Interviewer: The target is a molecular chaperone from Eubacteriales: MEDRVTLQKETMQELLSYSDNLIPALQTLIEELRHNVQEDTPDFLNEVITGINWEIEVYNQCVDLINEKTSYIDKKAMITAVKNLGFSLTSGNQEMVADCLEGDFLPFLNKLALACKMVLE

The starting binder is a nanobody, numbered sequentially along the chain, as is the target: QVQLVESGGGLVQPGGSLRLSCVDSRSRISLRRANWYRQAPGKERELVAALGAYGDTKYADSVKGRFTISRDNAKNTVYLQMRDLKPEDTAVYYCNLIPEGSSDDGPWGQGTQVTVSS

Here is the predicted structure of the unmutated complex.
């Protein structure tokens, strides 16, 4: 149905606008976790994680259109990254959390934004 | 603590325009849901406009097509652009910035008065 593809593309446009906010926020959070934890850093972490989860949901909703253009996103690597992040969060080790966010999720968000741009061009 | 400062209100003639601003000193507004409410004397507070963290918008029926909510993350500011103002838009306008899925019970700023009269 034309409505489904239209909704997918609208959601991808929302993702691009949101990624302009989320990616810098993630970079700031990584720095805070490593060097400058603040009183509200735990709440900020939860908000960033919520945003990452939403971007994963958009990927899952739009994977058919994304796969027409690119294979940038490795789904198995994404699932593993989510499990590793969950473990790091329960560990109480903020450096481990920052490493997971920087190593796994910052590249994922950049690749997803690029893939969506390619679909919407 | 969180300090929300609304501004931009004033006295305006019917048909006029105003742009309201809401600033949060903590600088984390980009990931939050932004809401504008208004309260006229003797009435309950009502939602006027909302801008979700993901870009979704919602407007009260009485303001659709006349009001636009937006944000400028570089300035840590949320805006309510009001056009074609009517006497029934007279109220104190409040903003809040809440995490997605949270209660919208506050905290509230002092608000900014909008008065539409000839």
């Amino acid at each position: 149905m034309e409505d489904r593809v239209t909704l997918q593309k609208e959601t991808m446009q929302e993702l691009l606008s949101y990624s302009d906010n989320l990616i810098p926020a993630l970079q700031t959070l990584i720095e805070e976790l490593r060097h400058n934890v603040q009183e509200d850093t735990p709440d900020f972490l939860n908000e960033v994680i919520t945003g990452i989860n939403w971007e994963i949901e958009v990927y899952n909703q739009c994977v058919d259109l994304i796969n027409e253009k690119t294979s940038y996103i490795d789904k198995k690597a994404m699932i593993t990254a989510v499990k590793n992040l969950g473990f790091s969060l329960t560990s109480g080790n903020q450096e481990m959390v920052a490493d997971c966010l920087e190593g796994d999720f910052l590249p994922f968000l950049n690749k997803l934004a690029l893939a969506c741009k390619m679909v919407l061009e | 603590q969180v300090q929300l400062v609304e501004s931009g209100g004033g006295l305006v003639q019917p048909g006029g325009s105003l742009r309201l601003s809401c600033v949060d000193s903590r600088s984390r507004i980009s990931l939050r849901r932004a809401n504008w409410y208004r309260q006229a004397p003797g009435k309950e507070r009502e939602l006027v406009a909302a801008l979700g963290a993901y870009g979704d918008t919602k407007y009260a029926d009485s303001v659709k097509g006349r009001f636009t909510i937006s944000r400028d993350n570089a300035k840590n500011t949320v805006y309510l652009q009001m056009r074609d103002l009517k006497p029934e838009d007279t109220a104190v306008y409040y903003c809040n910035l809440i995490p997605e899925g949270s209660s919208d019970d506050g905290p509230w700023g002092q608000g900014t008065q909008v008065t539409v009269s000839s």

Designer: Every structure and outcome here is a model's prediction, plausible but unconfirmed by measurement.

Interviewer: The first trial puts isoleucine in place of Tyr54, in the binder's CDR2. How does it fare?

Designer: It scores below the starting design, which remains the incumbent, our best so far. The tyrosine rests against the target's Tyr18 and Trp54, and with isoleucine the model finds no reliable placement for the binder. A broad ring probably suits those aromatic neighbours better than a short, branched chain.

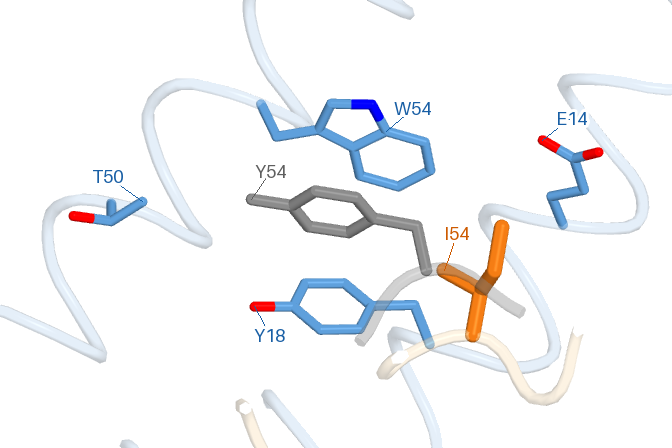
Isoleucine in place of Tyr54 near the target's Tyr18 and Trp54, with the old side chain gray, the new one orange and target residues blue. Throughout, dashed lines are the polar contacts of just the one model drawn; the text follows the consensus of the predictions, so the two can differ.

Interviewer: What about leucine in place of Arg28, in CDR1?

Designer: That scores far below the incumbent. The arginine forms salt bridges with the target's Glu32 and Asp40 and leans on its Phe44. Leucine could offer Phe44 a nonpolar surface but has no charge for the acids, which may be why the docking becomes uncertain.

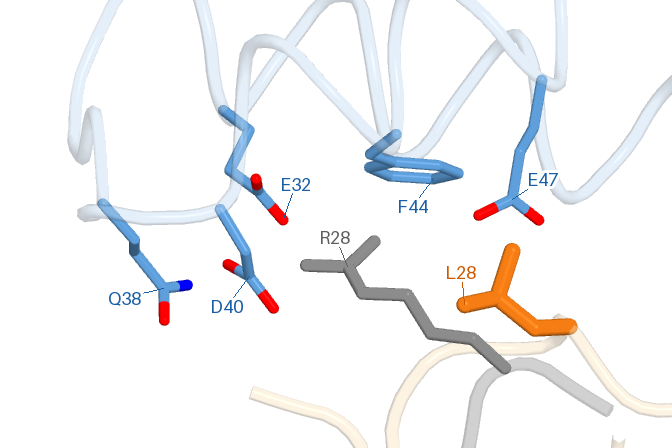
Leucine in place of Arg28, with the target's Glu32, Asp40 and Phe44.

Interviewer: And isoleucine in place of Arg28?

Designer: It also lands far below, with no dependable pose. Two differently shaped hydrocarbons both give up the salt bridges, so I infer that this position needs positive charge.

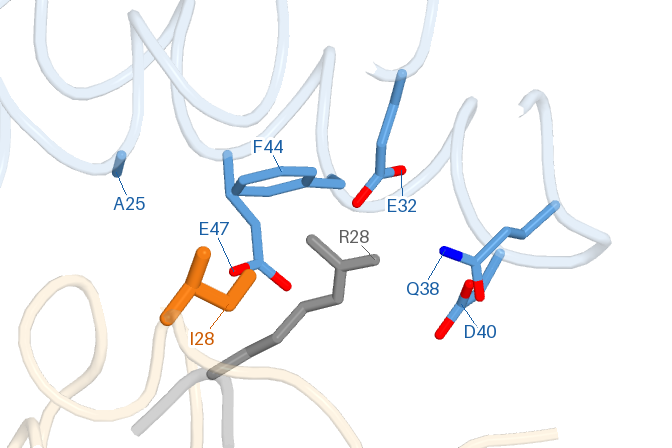
Isoleucine in place of Arg28, beside the target's Glu32, Asp40 and Phe44.

Interviewer: What does histidine in place of Arg32, also in CDR1, do?

Designer: The design scores below the incumbent. Arginine pairs with the target's Glu47, whereas histidine is shorter and mostly uncharged at neutral pH. It probably cannot keep that salt bridge, though the modelled complex is too uncertain to show this.

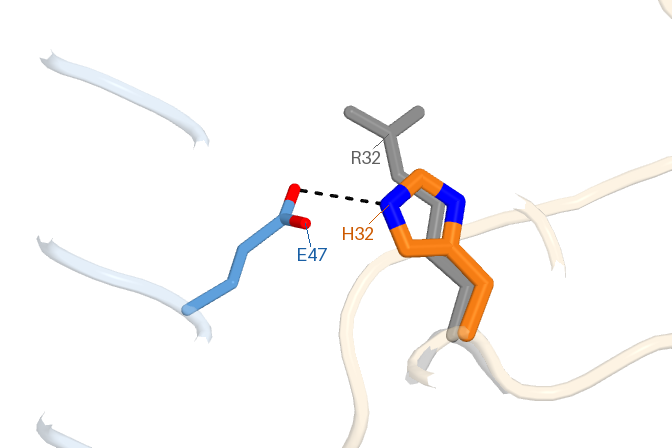
Histidine in place of Arg32, with the target's Glu47.

Interviewer: Next is aspartate in place of Leu31, in the same loop.

Designer: This one scores far below. Leu31 nestles among the target's Tyr18, Asn21, Leu22, Ala25, Glu47 and Val48, a largely nonpolar patch on its helices. Aspartate yields no trustworthy pose, plausibly because it would bury a negative charge there, next to Glu47.

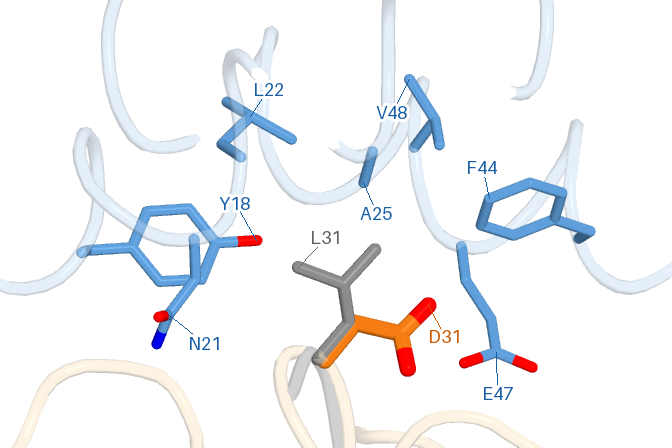
Aspartate in place of Leu31, laid onto the earlier pose among the target's Tyr18, Leu22, Glu47 and Val48.

Interviewer: How about lysine in place of Arg26, in CDR1?

Designer: It scores above the starting design and becomes the incumbent. The arginine has a salt bridge to the target's Asp40, which the lysine only grazes. The positive charge is preserved, but the contacts don't explain the gain.

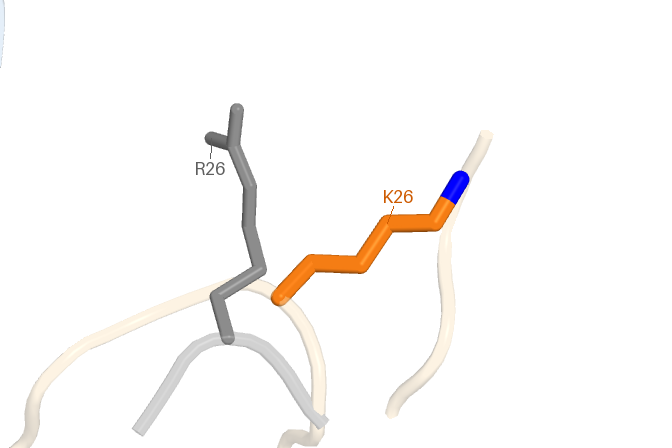
Lysine in place of Arg26, with the old binder laid onto the new pose and no target residue near enough to draw.

Interviewer: With Lys26 kept, what comes of leucine in place of Ala53, in CDR2?

Designer: The result scores above the incumbent and takes over. Alanine hardly reaches the target's Tyr18, while leucine lies against it, probably covering more of the ring. Elsewhere, the binder's Lys26 gains a salt bridge to the target's Glu39 and its Tyr54 meets the target's Glu14, although its Ser30 loses its packing against the target's Asn21.

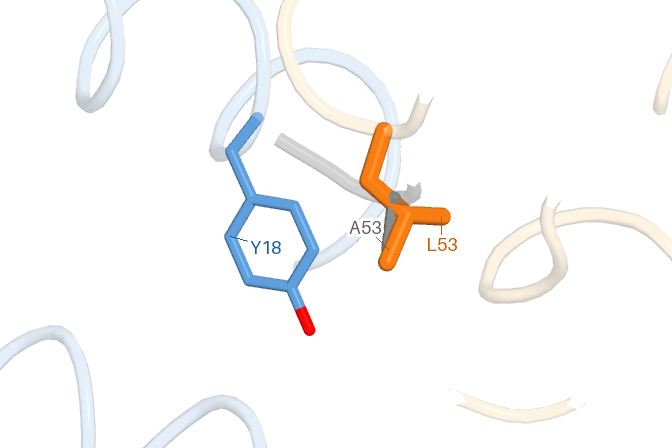
Leucine in place of Ala53, next to the target's Tyr18.

Interviewer: Now tyrosine in place of Leu31?

Designer: Far below the incumbent is where it scores, and the binder has no convincing placement. Leucine fits closely among the target's Tyr18, Leu22, Ala25 and Val48, so a rigid ring with a polar tip may be too bulky.

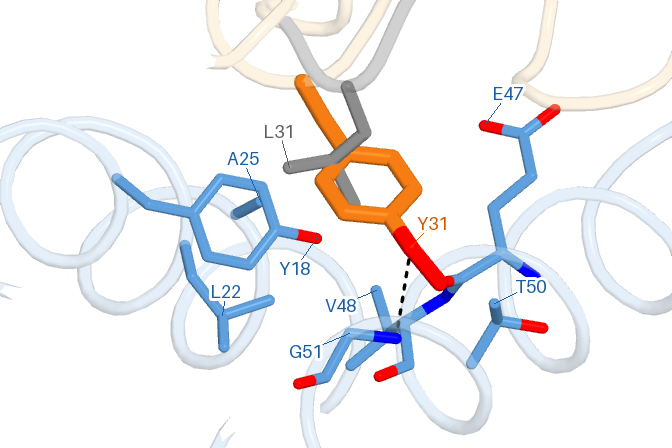
Tyrosine in place of Leu31, among the target's Tyr18, Leu22, Ala25 and Val48.

Interviewer: And leucine in place of Tyr54?

Designer: That mutation scores far below. The tyrosine now lies against the target's Glu14, Tyr18 and Trp54, and with leucine the pose is in doubt. As with isoleucine, being nonpolar seems insufficient here.

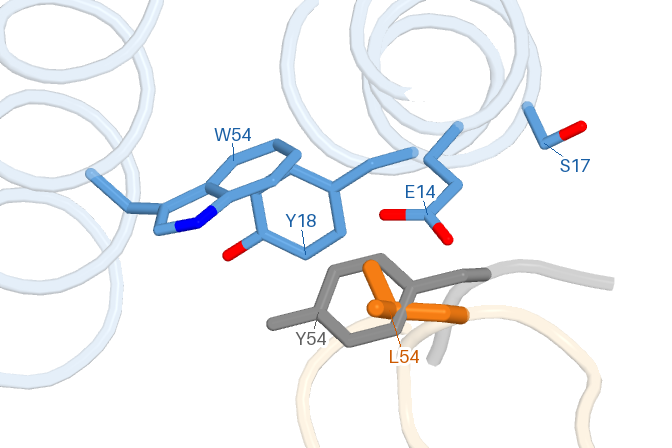
Leucine in place of Tyr54, near the target's Glu14, Tyr18 and Trp54.

Interviewer: The next trial combines lysine in place of Arg28 with isoleucine in place of Ser30, both in CDR1.

Designer: Together they score above the incumbent, and both carry forward. Lysine keeps the salt bridges to the target's Glu32 and Asp40 and the contact with Phe44, adding packing against Glu32 and a backbone hydrogen bond to Asp40. Where serine only brushes the target's Asn21 and Ala25, isoleucine sits against both, plus Pro24 and Phe44, and makes a backbone hydrogen bond to Asn21. The binder's Leu53 also gains contact with Asn21 and a backbone-to-backbone hydrogen bond with the target's Tyr18. The fit looks closer, but this trial cannot divide the credit.

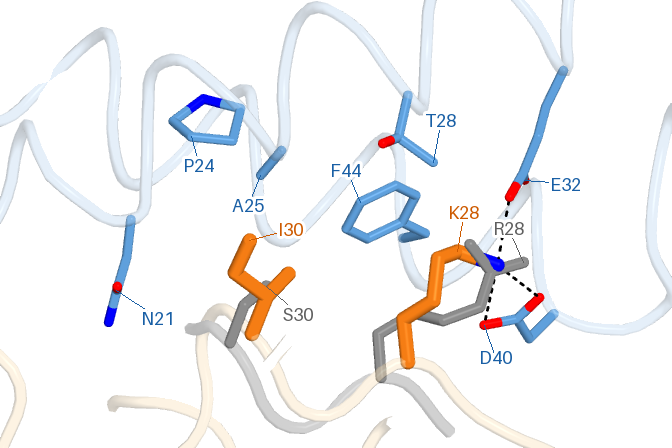
Lysine in place of Arg28 and isoleucine in place of Ser30, with the target's Asn21, Pro24, Glu32, Asp40 and Phe44.

Interviewer: What if arginine goes back in place of Lys28?

Designer: The design scores far below the new incumbent. Both salt bridges survive, but the extra packing and hydrogen bond at that position disappear. The binder's Ile30 loses its hydrogen bond to the target's Asn21 and its contact with Pro24, and its Leu53 loses the hydrogen bond to the target's Tyr18. So lysine itself matters alongside Ile30, perhaps because its slimmer tip lets the loop settle closer.

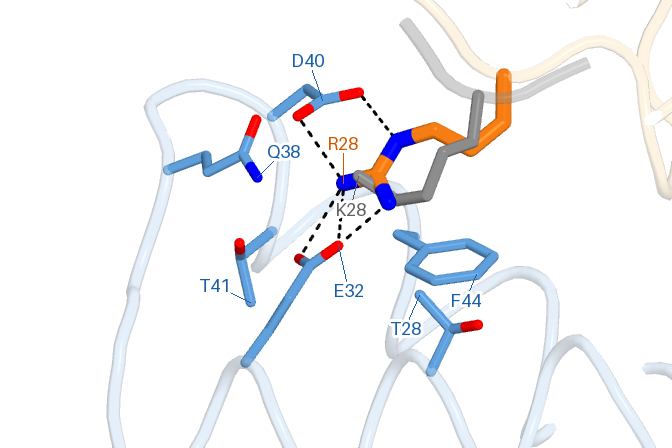
Arginine in place of Lys28, with the target's Glu32, Asp40 and Phe44.

Interviewer: And alanine back in place of Leu53?

Designer: It scores far below the incumbent. Alanine still touches the target's Tyr18, but lacks the backbone hydrogen bond to it and the contact with Asn21. The binder's Ile30 again loses its links to the target's Asn21 backbone or side chain by hydrogen bond and to Pro24 by packing, and its Tyr54 leaves the target's Glu14. Leucine appears to help seat both loops.

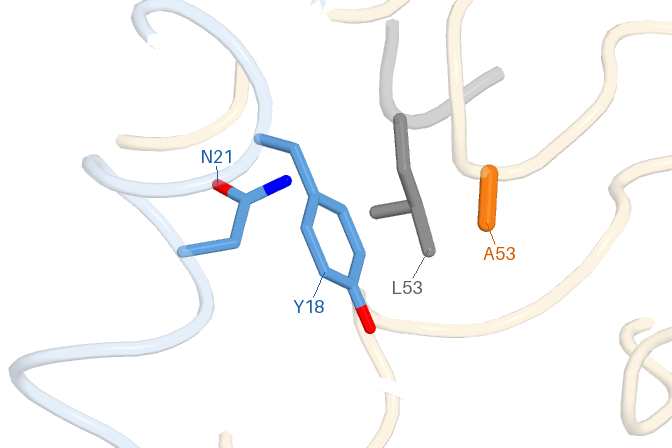
Alanine in place of Leu53, beside the target's Tyr18 and Asn21.

Interviewer: What happens with tyrosine in place of Lys26 and isoleucine in place of Arg32?

Designer: The pair scores far below, and the model cannot place the binder with confidence. The positive charges that pair with the target's Glu39 and Glu47 are both removed, a likely cost on this acidic surface, though their shares are unknown.

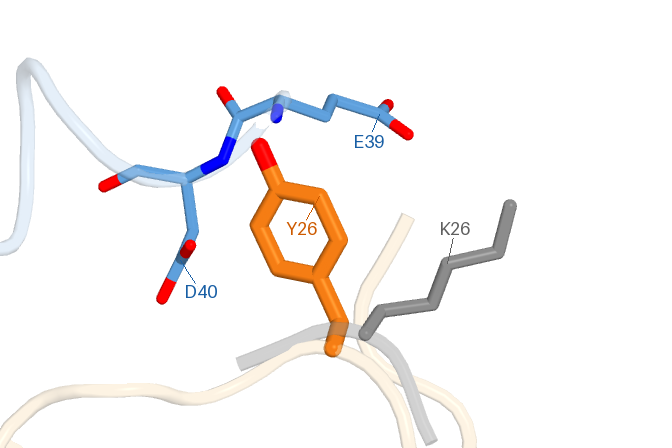
Tyrosine in place of Lys26, laid onto the earlier pose near the target's Glu39 and Asp40.

Interviewer: How about isoleucine in place of Lys28 with histidine in place of Leu31?

Designer: This variant scores far below the incumbent. The binder docks differently: Ile28 leaves the target's Glu32 and Asp40 for much of Leu31's former site, against Tyr18, Asn21, Leu22 and Ala25, while still touching Phe44 and making a backbone hydrogen bond to Tyr18. His31 ends up on the target's Trp54. The patch seems to attract an aliphatic side chain, but filling it this way sacrifices the salt bridges.

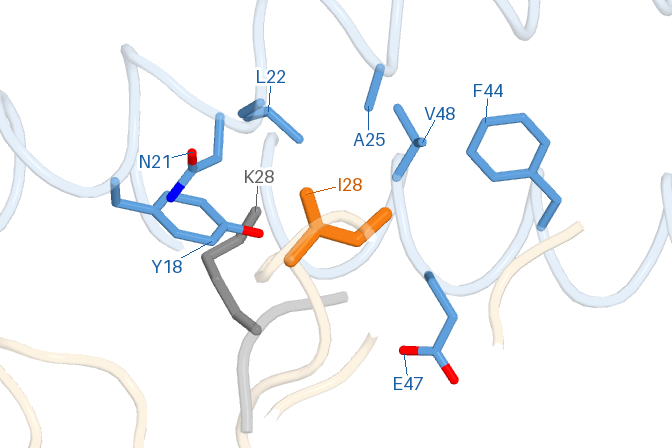
Isoleucine in place of Lys28, with the old binder laid onto the new pose near the target's Tyr18, Leu22, Ala25 and Phe44.

Interviewer: Then arginine in place of Leu31 with proline in place of Arg32?

Designer: Those score far below, leaving no credible pose. Arginine would bring charge into leucine's nonpolar site, while proline cannot form the salt bridge to the target's Glu47 and may distort the loop. Either could be responsible.

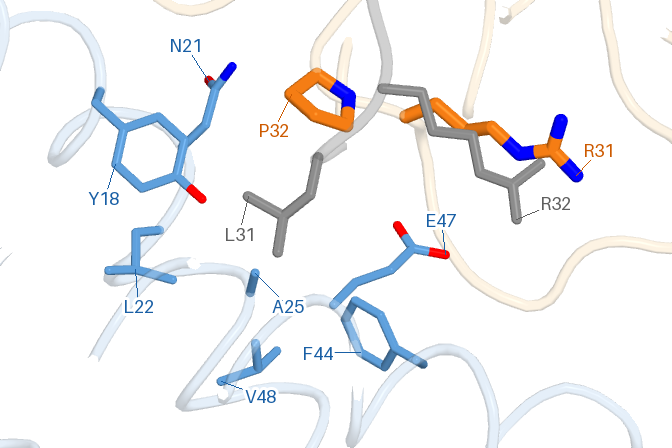
Arginine in place of Leu31 and proline in place of Arg32, laid onto the earlier pose by the target's Leu22, Glu47 and Val48.

Interviewer: What of arginine in place of Lys28 plus leucine in place of Tyr54?

Designer: The combination scores far below the incumbent. Arginine keeps the salt bridges but lacks lysine's extra contacts, and leucine here touches the same target residues as tyrosine: Glu14, Tyr18 and Trp54. The binder's Pro99 and Glu100 newly meet the target's Glu47 and Thr50, respectively, but its Ile30 loses contact with the target's Pro24 and Phe44 and its hydrogen bond to Asn21. Each mutation also scores far below when made alone, so both may contribute.

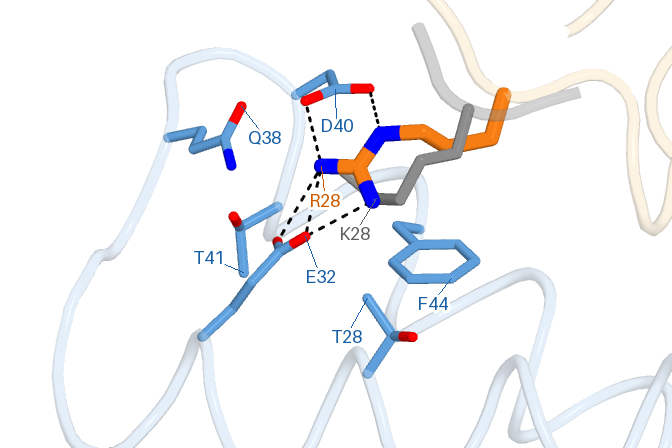
Arginine in place of Lys28, near the target's Glu32, Asp40 and Phe44.

Interviewer: And aspartate in place of Leu53 with phenylalanine in place of Tyr54?

Designer: They score far below, with no reliable docking. Aspartate would put a charge where leucine covers the target's Tyr18, and phenylalanine keeps the ring but drops the hydroxyl. I suspect the aspartate, but neither mutation is tested alone.

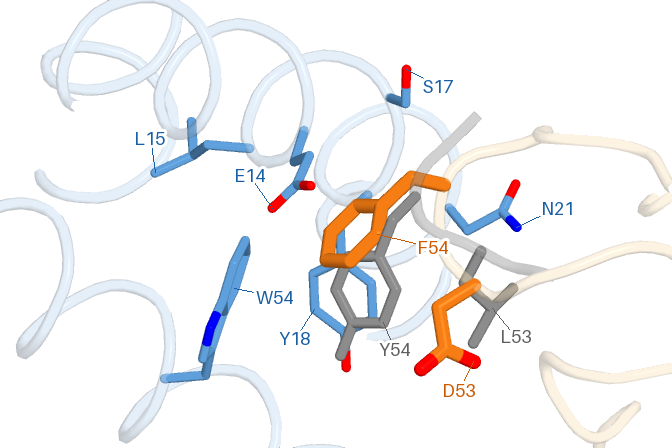
Aspartate in place of Leu53 and phenylalanine in place of Tyr54, laid onto the earlier pose by the target's Glu14, Tyr18, Asn21 and Trp54.

Interviewer: Which design is best overall?

Designer: The one from the tenth trial, carrying Lys26, Lys28, Ile30 and Leu53. It scores far above the start, with a confidently predicted interface: QVQLVESGGGLVQPGGSLRLSCVDSKSKIILRRANWYRQAPGKERELVAALGLYGDTKYADSVKGRFTISRDNAKNTVYLQMRDLKPEDTAVYYCNLIPEGSSDDGPWGQGTQVTVSS

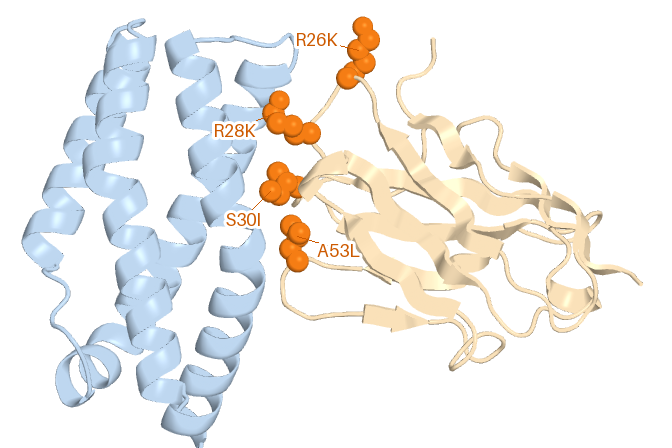
The final complex, with the target pale blue, the binder pale orange and side chains that differ from the start as orange spheres.

Interviewer: So what does this target want from a binder?

Designer: The predictions favor a nonpolar centre flanked by positive charges. The binder's Leu31 fills the patch around the target's Tyr18, Leu22, Ala25 and Val48, with Ile30 alongside on the target's Pro24 and Phe44, although isoleucine's own benefit is not isolated. In CDR2, they favor Leu53 against the target's Tyr18, and Tyr54 against the target's Tyr18 and Trp54. The binder's framework Asn73 hydrogen-bonds to the target's Asn21 but is never varied.

Around that centre, the binder's Lys26 pairs with the target's Glu39, Lys28 with the target's Glu32 and Asp40, and Arg32 with the target's Glu47. Lysine is preferred to arginine at binder position 26, and at 28 alongside Ile30. The predictions argue against removing the positive charge at 28 or 32, putting a charged or bulky aromatic side chain at 31, shrinking 53 to alanine, or trading the ring at 54 for an aliphatic chain.